# Nanobody design against a T9SS type A sorting domain-containing protein

The target is a T9SS type A sorting domain-containing protein from an Ignavibacteria bacterium.

Target sequence: MYQNYPNPFNPSTTIKFQISEFRNVSLKIYDVLGKEISTLVNEKLQPGTYQVTFDGSGFPSGVYFCRLTAGNFSSVRKMVLLK

Starting nanobody, numbered sequentially along the chain: QVQLVESGGGPVEAGGSLRLSCAASGRTSGIYNMAWFRQAPGKEREFLSVLFWADGETSIADSVKGRFTMSRDPAKITVYLQMNGLKPEDTAVYYCAANTSTRLVNVANPDDFDDWGQGTQVTVSS

Predicted complex (target, then binder):
């Protein structure tokens, strides 16, 4: 999973990731307390390059985490929302 | 609703070069990425290149890497496809596409793009 861009963001940021095998993929956003605040992806995906946009307009400024899970693979990036 | 207009196609001899342009108009502030595809007679649309509008980064299909380059002019909301070392198998209709949605997109899948140009014909003679 690539670092989100822009970062810091206001209010939207783009997340890019690659999937190498056909598998279930989740991409979820968490706050600093570890509470899941959004699910951007939760489906089976073919191999390929993907893009999705997180709209932070409904959330306060602060630090958020984006977690990509694909099979046994997991990747996390820190995102900064600055309104 | 984004309108896309391709230009720069035409006949060219093998080994030659062309530069395609795609100008976007309308609600262009909603563009997340723009891409080039082509379709040869009797074949499915083939992904060539994508440009991510947020950071300006590009990705090029392996089949044309080293010969084709994608770029943009953000002031004109225009993307370009520079095609060098053209071969007869590059003969196709070349399409520009744009994604204007926050939804998940596979950048190489034509079904995931929202707006399309009418295409420009490139014909490479031997």
């Amino acid at each position: 999973m690539y670092q989100n861009y822009p970062n810091p963001f206001n209010p939207s940021t783009t997340i890019k990731f690659q999937i190498s095998e056909f598998r279930n993929v989740s991409l979820k956003i968490y706050d600093v307390l570890g509470k899941e605040i959004s699910t951007l992806v939760n489906e089976k995906l073919q191999p390929g390059t993907y893009q999705v946009t997180f709209d932070g307009s409904g959330f306060p400024s602060g630090v958020y985490f984006c977690r990509l899970t694909a099979g046994n693979f997991s990747s996390v990036r820190k995102m900064v929302l600055l309104k | 609703q984004v309108q896309l207009v391709e230009s720069g196609g035409g006949p060219v001899e093998a080994g030659g070069s062309l530069r395609l342009s795609c100008a976007a108009s309308g609600r262009t502030s909603g563009i997340y990425n723009m891409a080039w595809f082509r379709q040869a007679p009797g074949k499915e649309r083939e992904f060539l290149s994508v440009l991510f509008w947020a950071d300006g980064e590009t990705s090029i299909a392996d089949s044309v890497k080293g010969r084709f380059t994608m770029s943009r002019d953000p002031a004109k909301i225009t993307v370009y496809l520079q095609m060098n070392g053209l071969k007869p198998e590059d003969t196709a209709v070349y399409y520009c596409a744009a994604n204007t949605s926050t939804r998940l997109v596979n950048v190489a899948n034509p079904d995931d793009f929202d707006d399309w140009g009418q295409g420009t014909q490139v014909t490479v003679s031997s």

All structures and outcomes here are computed, so the rankings reflect predictions rather than measured affinities.

1. N99Q+V107N is predicted to weaken binding greatly relative to the starting nanobody, our first reference. In CDR3, N99 only grazes target Q51, while V107 packs against target T49 and shares a backbone hydrogen bond with it. A polar asparagine may pack less well there, but the variant has no reliable pose to inspect.

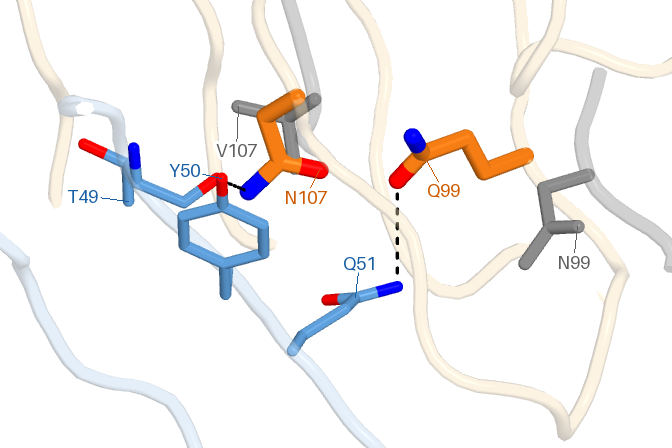
V107N and N99Q near target T49, Y50 and Q51, with old side chains gray, new ones orange and target residues blue. In every panel, a dashed line is a polar contact in that particular model; the text goes by what most predictions agree on, which may be fewer bonds.

2. N33Y+D55V ranks far lower. N33 in CDR1 lightly touches target Q51, and D55 in CDR2 rests on target Y5 and forms a salt bridge with target K16. Valine cannot supply that charge, and tyrosine adds considerable bulk. Without a credible pose, either remains a suspect.

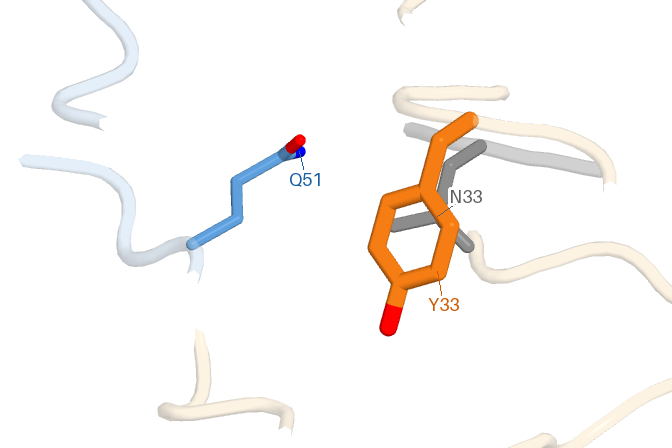
N33Y beside target Q51.

3. F52W+L104Y gives a large predicted loss. F52 lies against target K16 and Q51, while L104 occupies a largely hydrophobic patch made of target F17, V41, L45, Y50 and V52. Both replacements are larger and may not fit, although the model cannot place this variant with confidence.

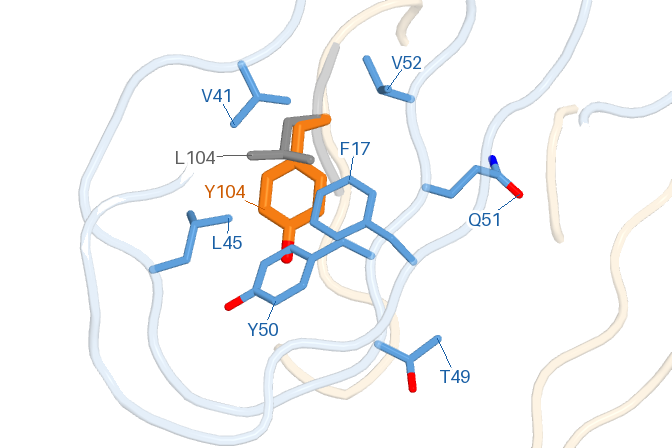
L104Y laid onto the earlier design's pose, among target F17, V41, L45, Y50 and V52.

4. Y32K+A54G is predicted to strengthen binding and becomes the reference. Y32 packs on target T53, whereas lysine only brushes target T14, Q51 and T53. At binder position 54, alanine's packing against target Y5 gives way to a hydrogen bond from the glycine backbone. That bond may help, but the two contributions cannot be separated.

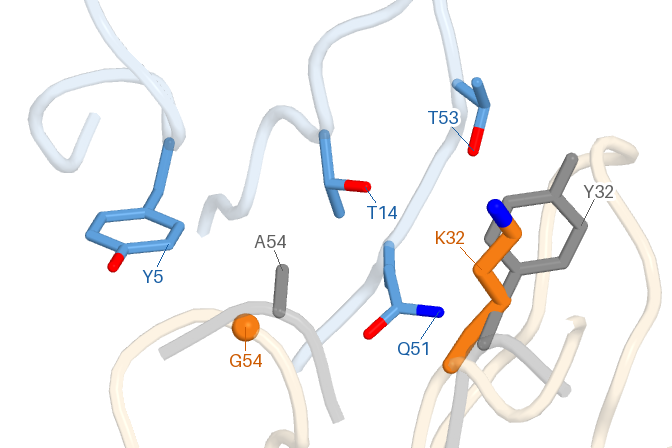
Y32K and A54G with target Y5, T14, Q51 and T53.

5. N99T+R103G ranks higher, and both mutations are carried forward. Binder position 99 has no persistent target contact before or after, and position 103 skims target Q51 and V52 as either residue. The contacts do not explain the gain; glycine may help CDR3 settle into a suitable shape.

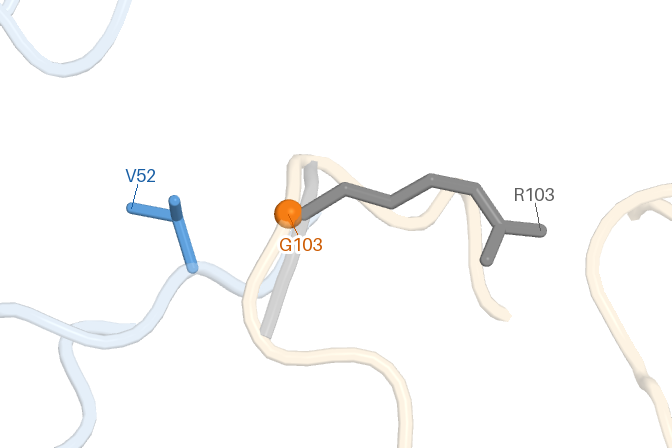
R103G beside target V52.

6. K32D+D55H is strongly disfavored by the calculation. Aspartate reverses the charge at binder position 32, on the fringe of the interface, and histidine removes the carboxylate that pairs with target K16. No dependable pose emerges, but losing that salt bridge is a plausible cause, as in trial 2.

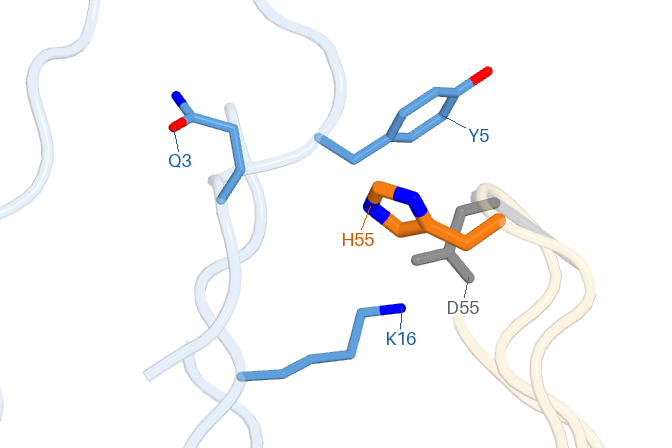
D55H near target Q3, Y5 and K16.

7. E57D+A108G+F113Y is predicted to bind more tightly and becomes the new reference. E57 in CDR2 barely reaches target K16, but the shorter aspartate forms a salt bridge with it, giving that lysine a second acidic partner alongside binder D55. This is the likeliest explanation, though binder positions 108 and 113, which make no lasting target contact in either design, could act indirectly.

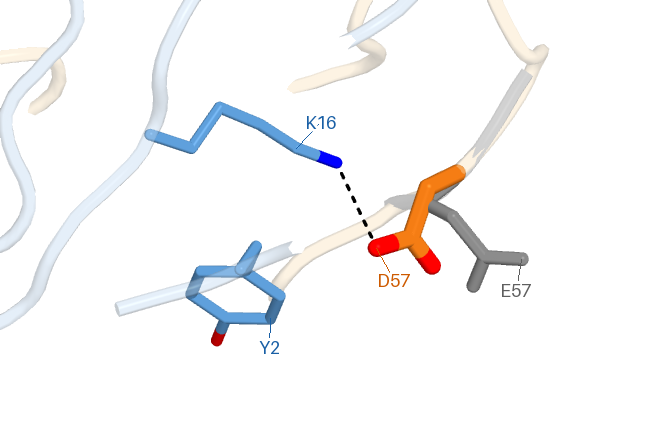
E57D with target Y2 and K16.

8. K32Y+T99N+N109D ranks lower, so the reference stands. The first two mutations restore starting residues: Y32 grazes target T14, Q51 and T53, much as lysine grazes the latter two, and N99 regains a faint contact with target Q51. Binder position 109 makes no steady contact as either residue. These small differences do not account for the loss.

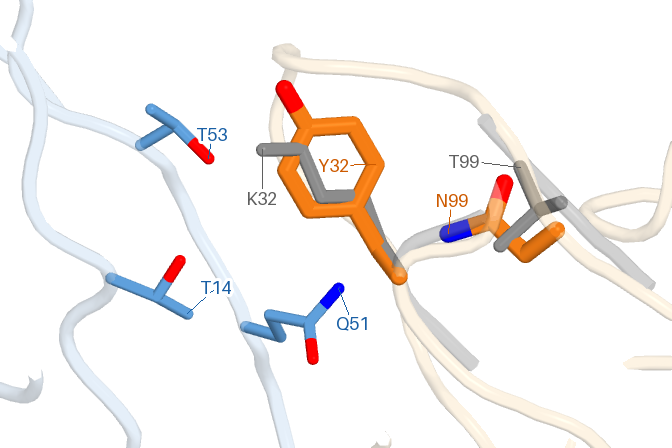
K32Y and T99N near target T14, Q51 and T53.

9. T102R+L104F is predicted to bind much more weakly. T102 packs on target T53 and pairs with its backbone; arginine keeps only a glancing contact, and the backbone bond passes to binder G103. F104 still lies against target V41, L45 and Y50, but trades F17 for V52. Together, the larger side chains seem to disturb how CDR3 sits along the target strand.

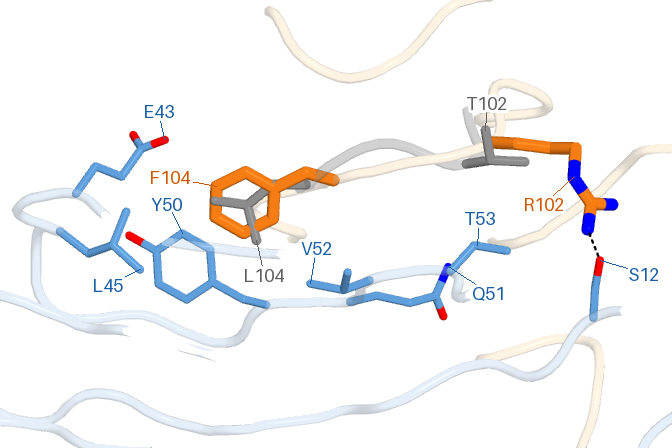
L104F and T102R near target L45, Y50, V52 and T53.

10. D57E+G103P produces a large predicted loss. Returning to glutamate gives up that residue's salt bridge with target K16. Proline itself touches the target only lightly, but its neighbor T102 loses both its backbone bond and its packing with target T53, perhaps because the rigid ring constrains the loop. Binder N33 also loses the hydrogen bond it makes to target Q51 in the reference, while L104 picks up contact with target V52.

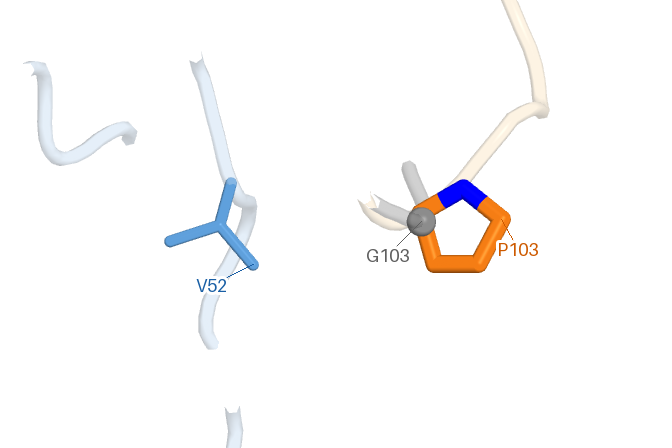
G103P beside target V52.

11. N106L+V107N ranks far below the reference. N106 both packs on target Y50 and hydrogen-bonds to it; leucine contacts target Q46, G48 and Y50 but cannot make that bond. N107 preserves the backbone pairing with target T49 without valine's packing. Swapping the polar and nonpolar character of these neighbors apparently suits the surface poorly.

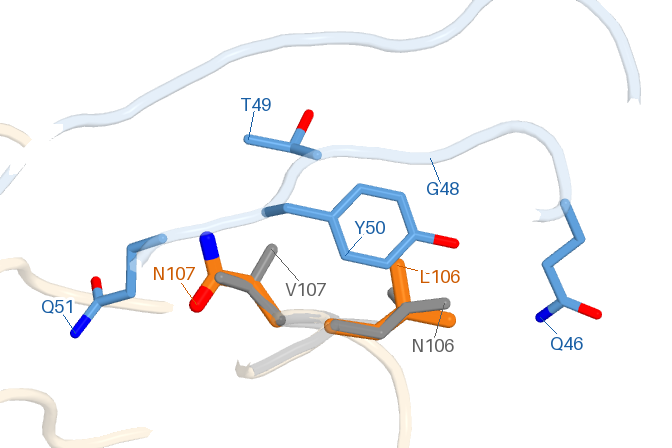
N106L and V107N with target Q46, G48, T49 and Y50.

12. K32L+G54M leaves predicted binding essentially unchanged and is not adopted. Leucine brushes target Q51 and T53 just as lysine does. Methionine packs against target Y5 and P6, where glycine by now barely touches Y5. The extra packing brings no net benefit, suggesting that these positions are fairly tolerant, unless the two effects cancel.

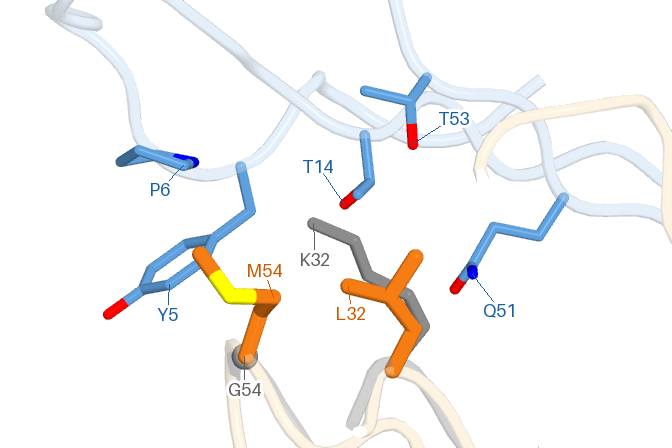
G54M and K32L with target Y5, P6, Q51 and T53.

13. F52E+D55M is predicted to weaken binding sharply. Glutamate loses the phenylalanine's packing on target K16 and scarcely touches Q51. Methionine stays against target Y5 but cannot form the salt bridge. Target K16 thus loses both a nonpolar neighbor and a charged partner, which probably outweighs new packing between binder V107 and target Q51.

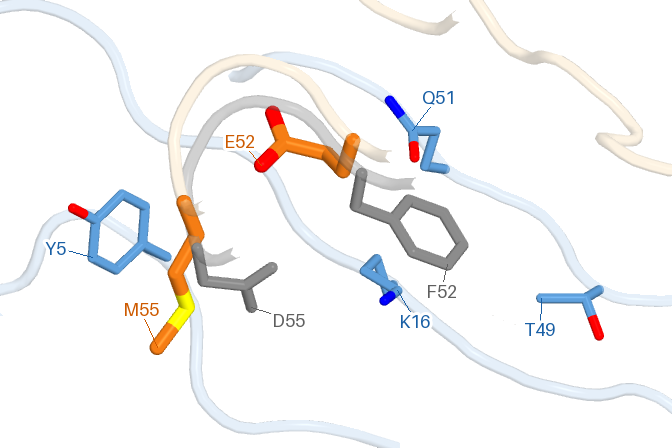
F52E and D55M near target Y5, K16 and Q51.

14. N33D+N106R is heavily disfavored by the calculation. D33 keeps the hydrogen bond to target Q51 but introduces a charge. R106 still packs on target Y50, yet its hydrogen bonds now go to target Q46 and the P47 backbone. Target Q51 also loses packing from binder F52 and gains it from V105. As in trial 11, the bond to target Y50 is gone, and the substitutes do not appear to compensate.

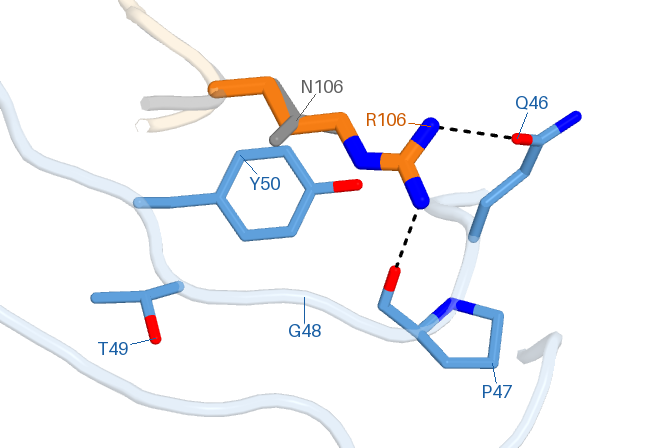
N106R with target Q46, P47 and Y50.

15. N33A+D55N+L104Y ranks much lower. Alanine forfeits the hydrogen bond to target Q51, although the binder K32 backbone gains one. N55 still rests on target Y5 but, being neutral, loses the salt bridge to K16. Y104 hydrogen-bonds to target E43 and adds packing with E43 and V52, yet leaves F17, as phenylalanine does in trial 9. Any of the three mutations could contribute.

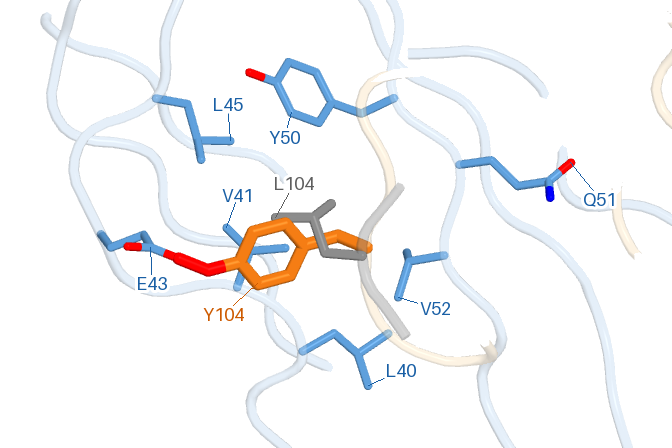
L104Y among target V41, E43, L45, Y50 and V52.

16. D55T+V107Y is predicted to bind far more weakly. Threonine keeps contact with target Y5 but loses the salt bridge to K16. Y107 retains the backbone bond to target T49 and spreads across K16, T49, Y50 and Q51, while binder N106 loses its hydrogen bond to Y50. The broader contact seems a poor exchange for two specific polar interactions.

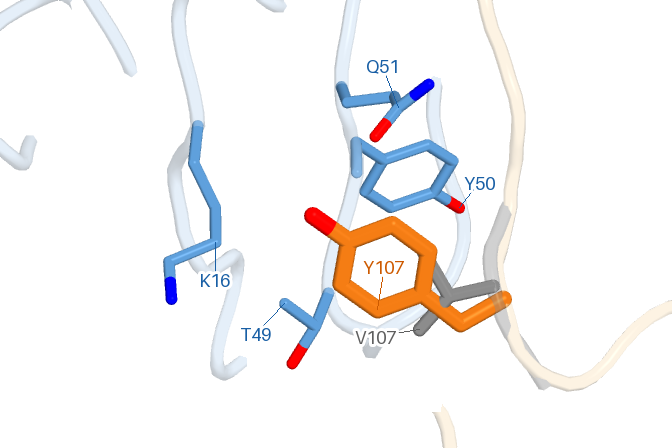
V107Y against target K16, T49, Y50 and Q51.

The best design is the reference from trial 7, carrying Y32K+A54G+E57D+N99T+R103G+A108G+F113Y. It ranks far above the starting nanobody, and its interface is predicted with confidence.

Final sequence: QVQLVESGGGPVEAGGSLRLSCAASGRTSGIKNMAWFRQAPGKEREFLSVLFWGDGDTSIADSVKGRFTMSRDPAKITVYLQMNGLKPEDTAVYYCAATTSTGLVNVGNPDDYDDWGQGTQVTVSS

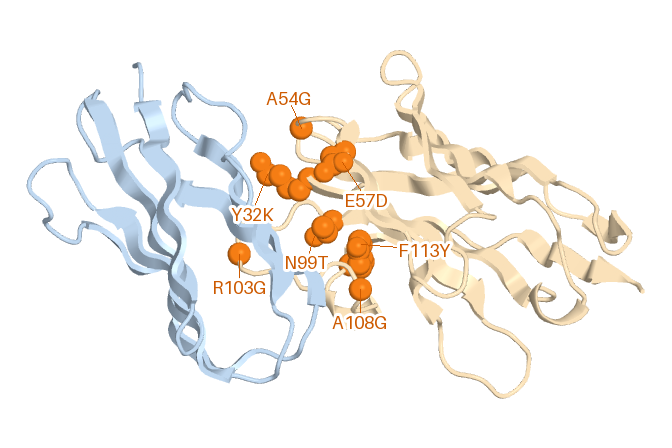
The final complex, with the target pale blue, the binder pale orange and side chains that differ from the start shown as orange spheres.

The predictions favor a binder whose CDR3 runs along the target strand from T49 to T53, with backbone hydrogen bonds from binder T102 to target T53, V105 to Q51, and V107 to T49. Along this stretch they favor compact side chains: threonine at 102, leucine at 104 for the hydrophobic patch around target F17, asparagine at 106 to bond with target Y50, and valine at 107 to pack on target T49. In CDR2, they favor aspartates at 55 and 57 for target K16, with F52 packed against target K16 and Q51. N33 in CDR1 supplies a neutral hydrogen-bonding partner for target Q51, while binder positions 32 and 54 appear to allow more variety.

The changes to avoid are those that accompany large predicted losses, chiefly removing the charge at 55, putting an aromatic ring at 104, placing proline at 103, or replacing N33, F52, T102, N106 or V107. Every trial combines mutations, so these preferences are inferred rather than isolated. Across the trials, preserving the strand pairing and the salt bridges appears to matter more than adding contact with larger side chains.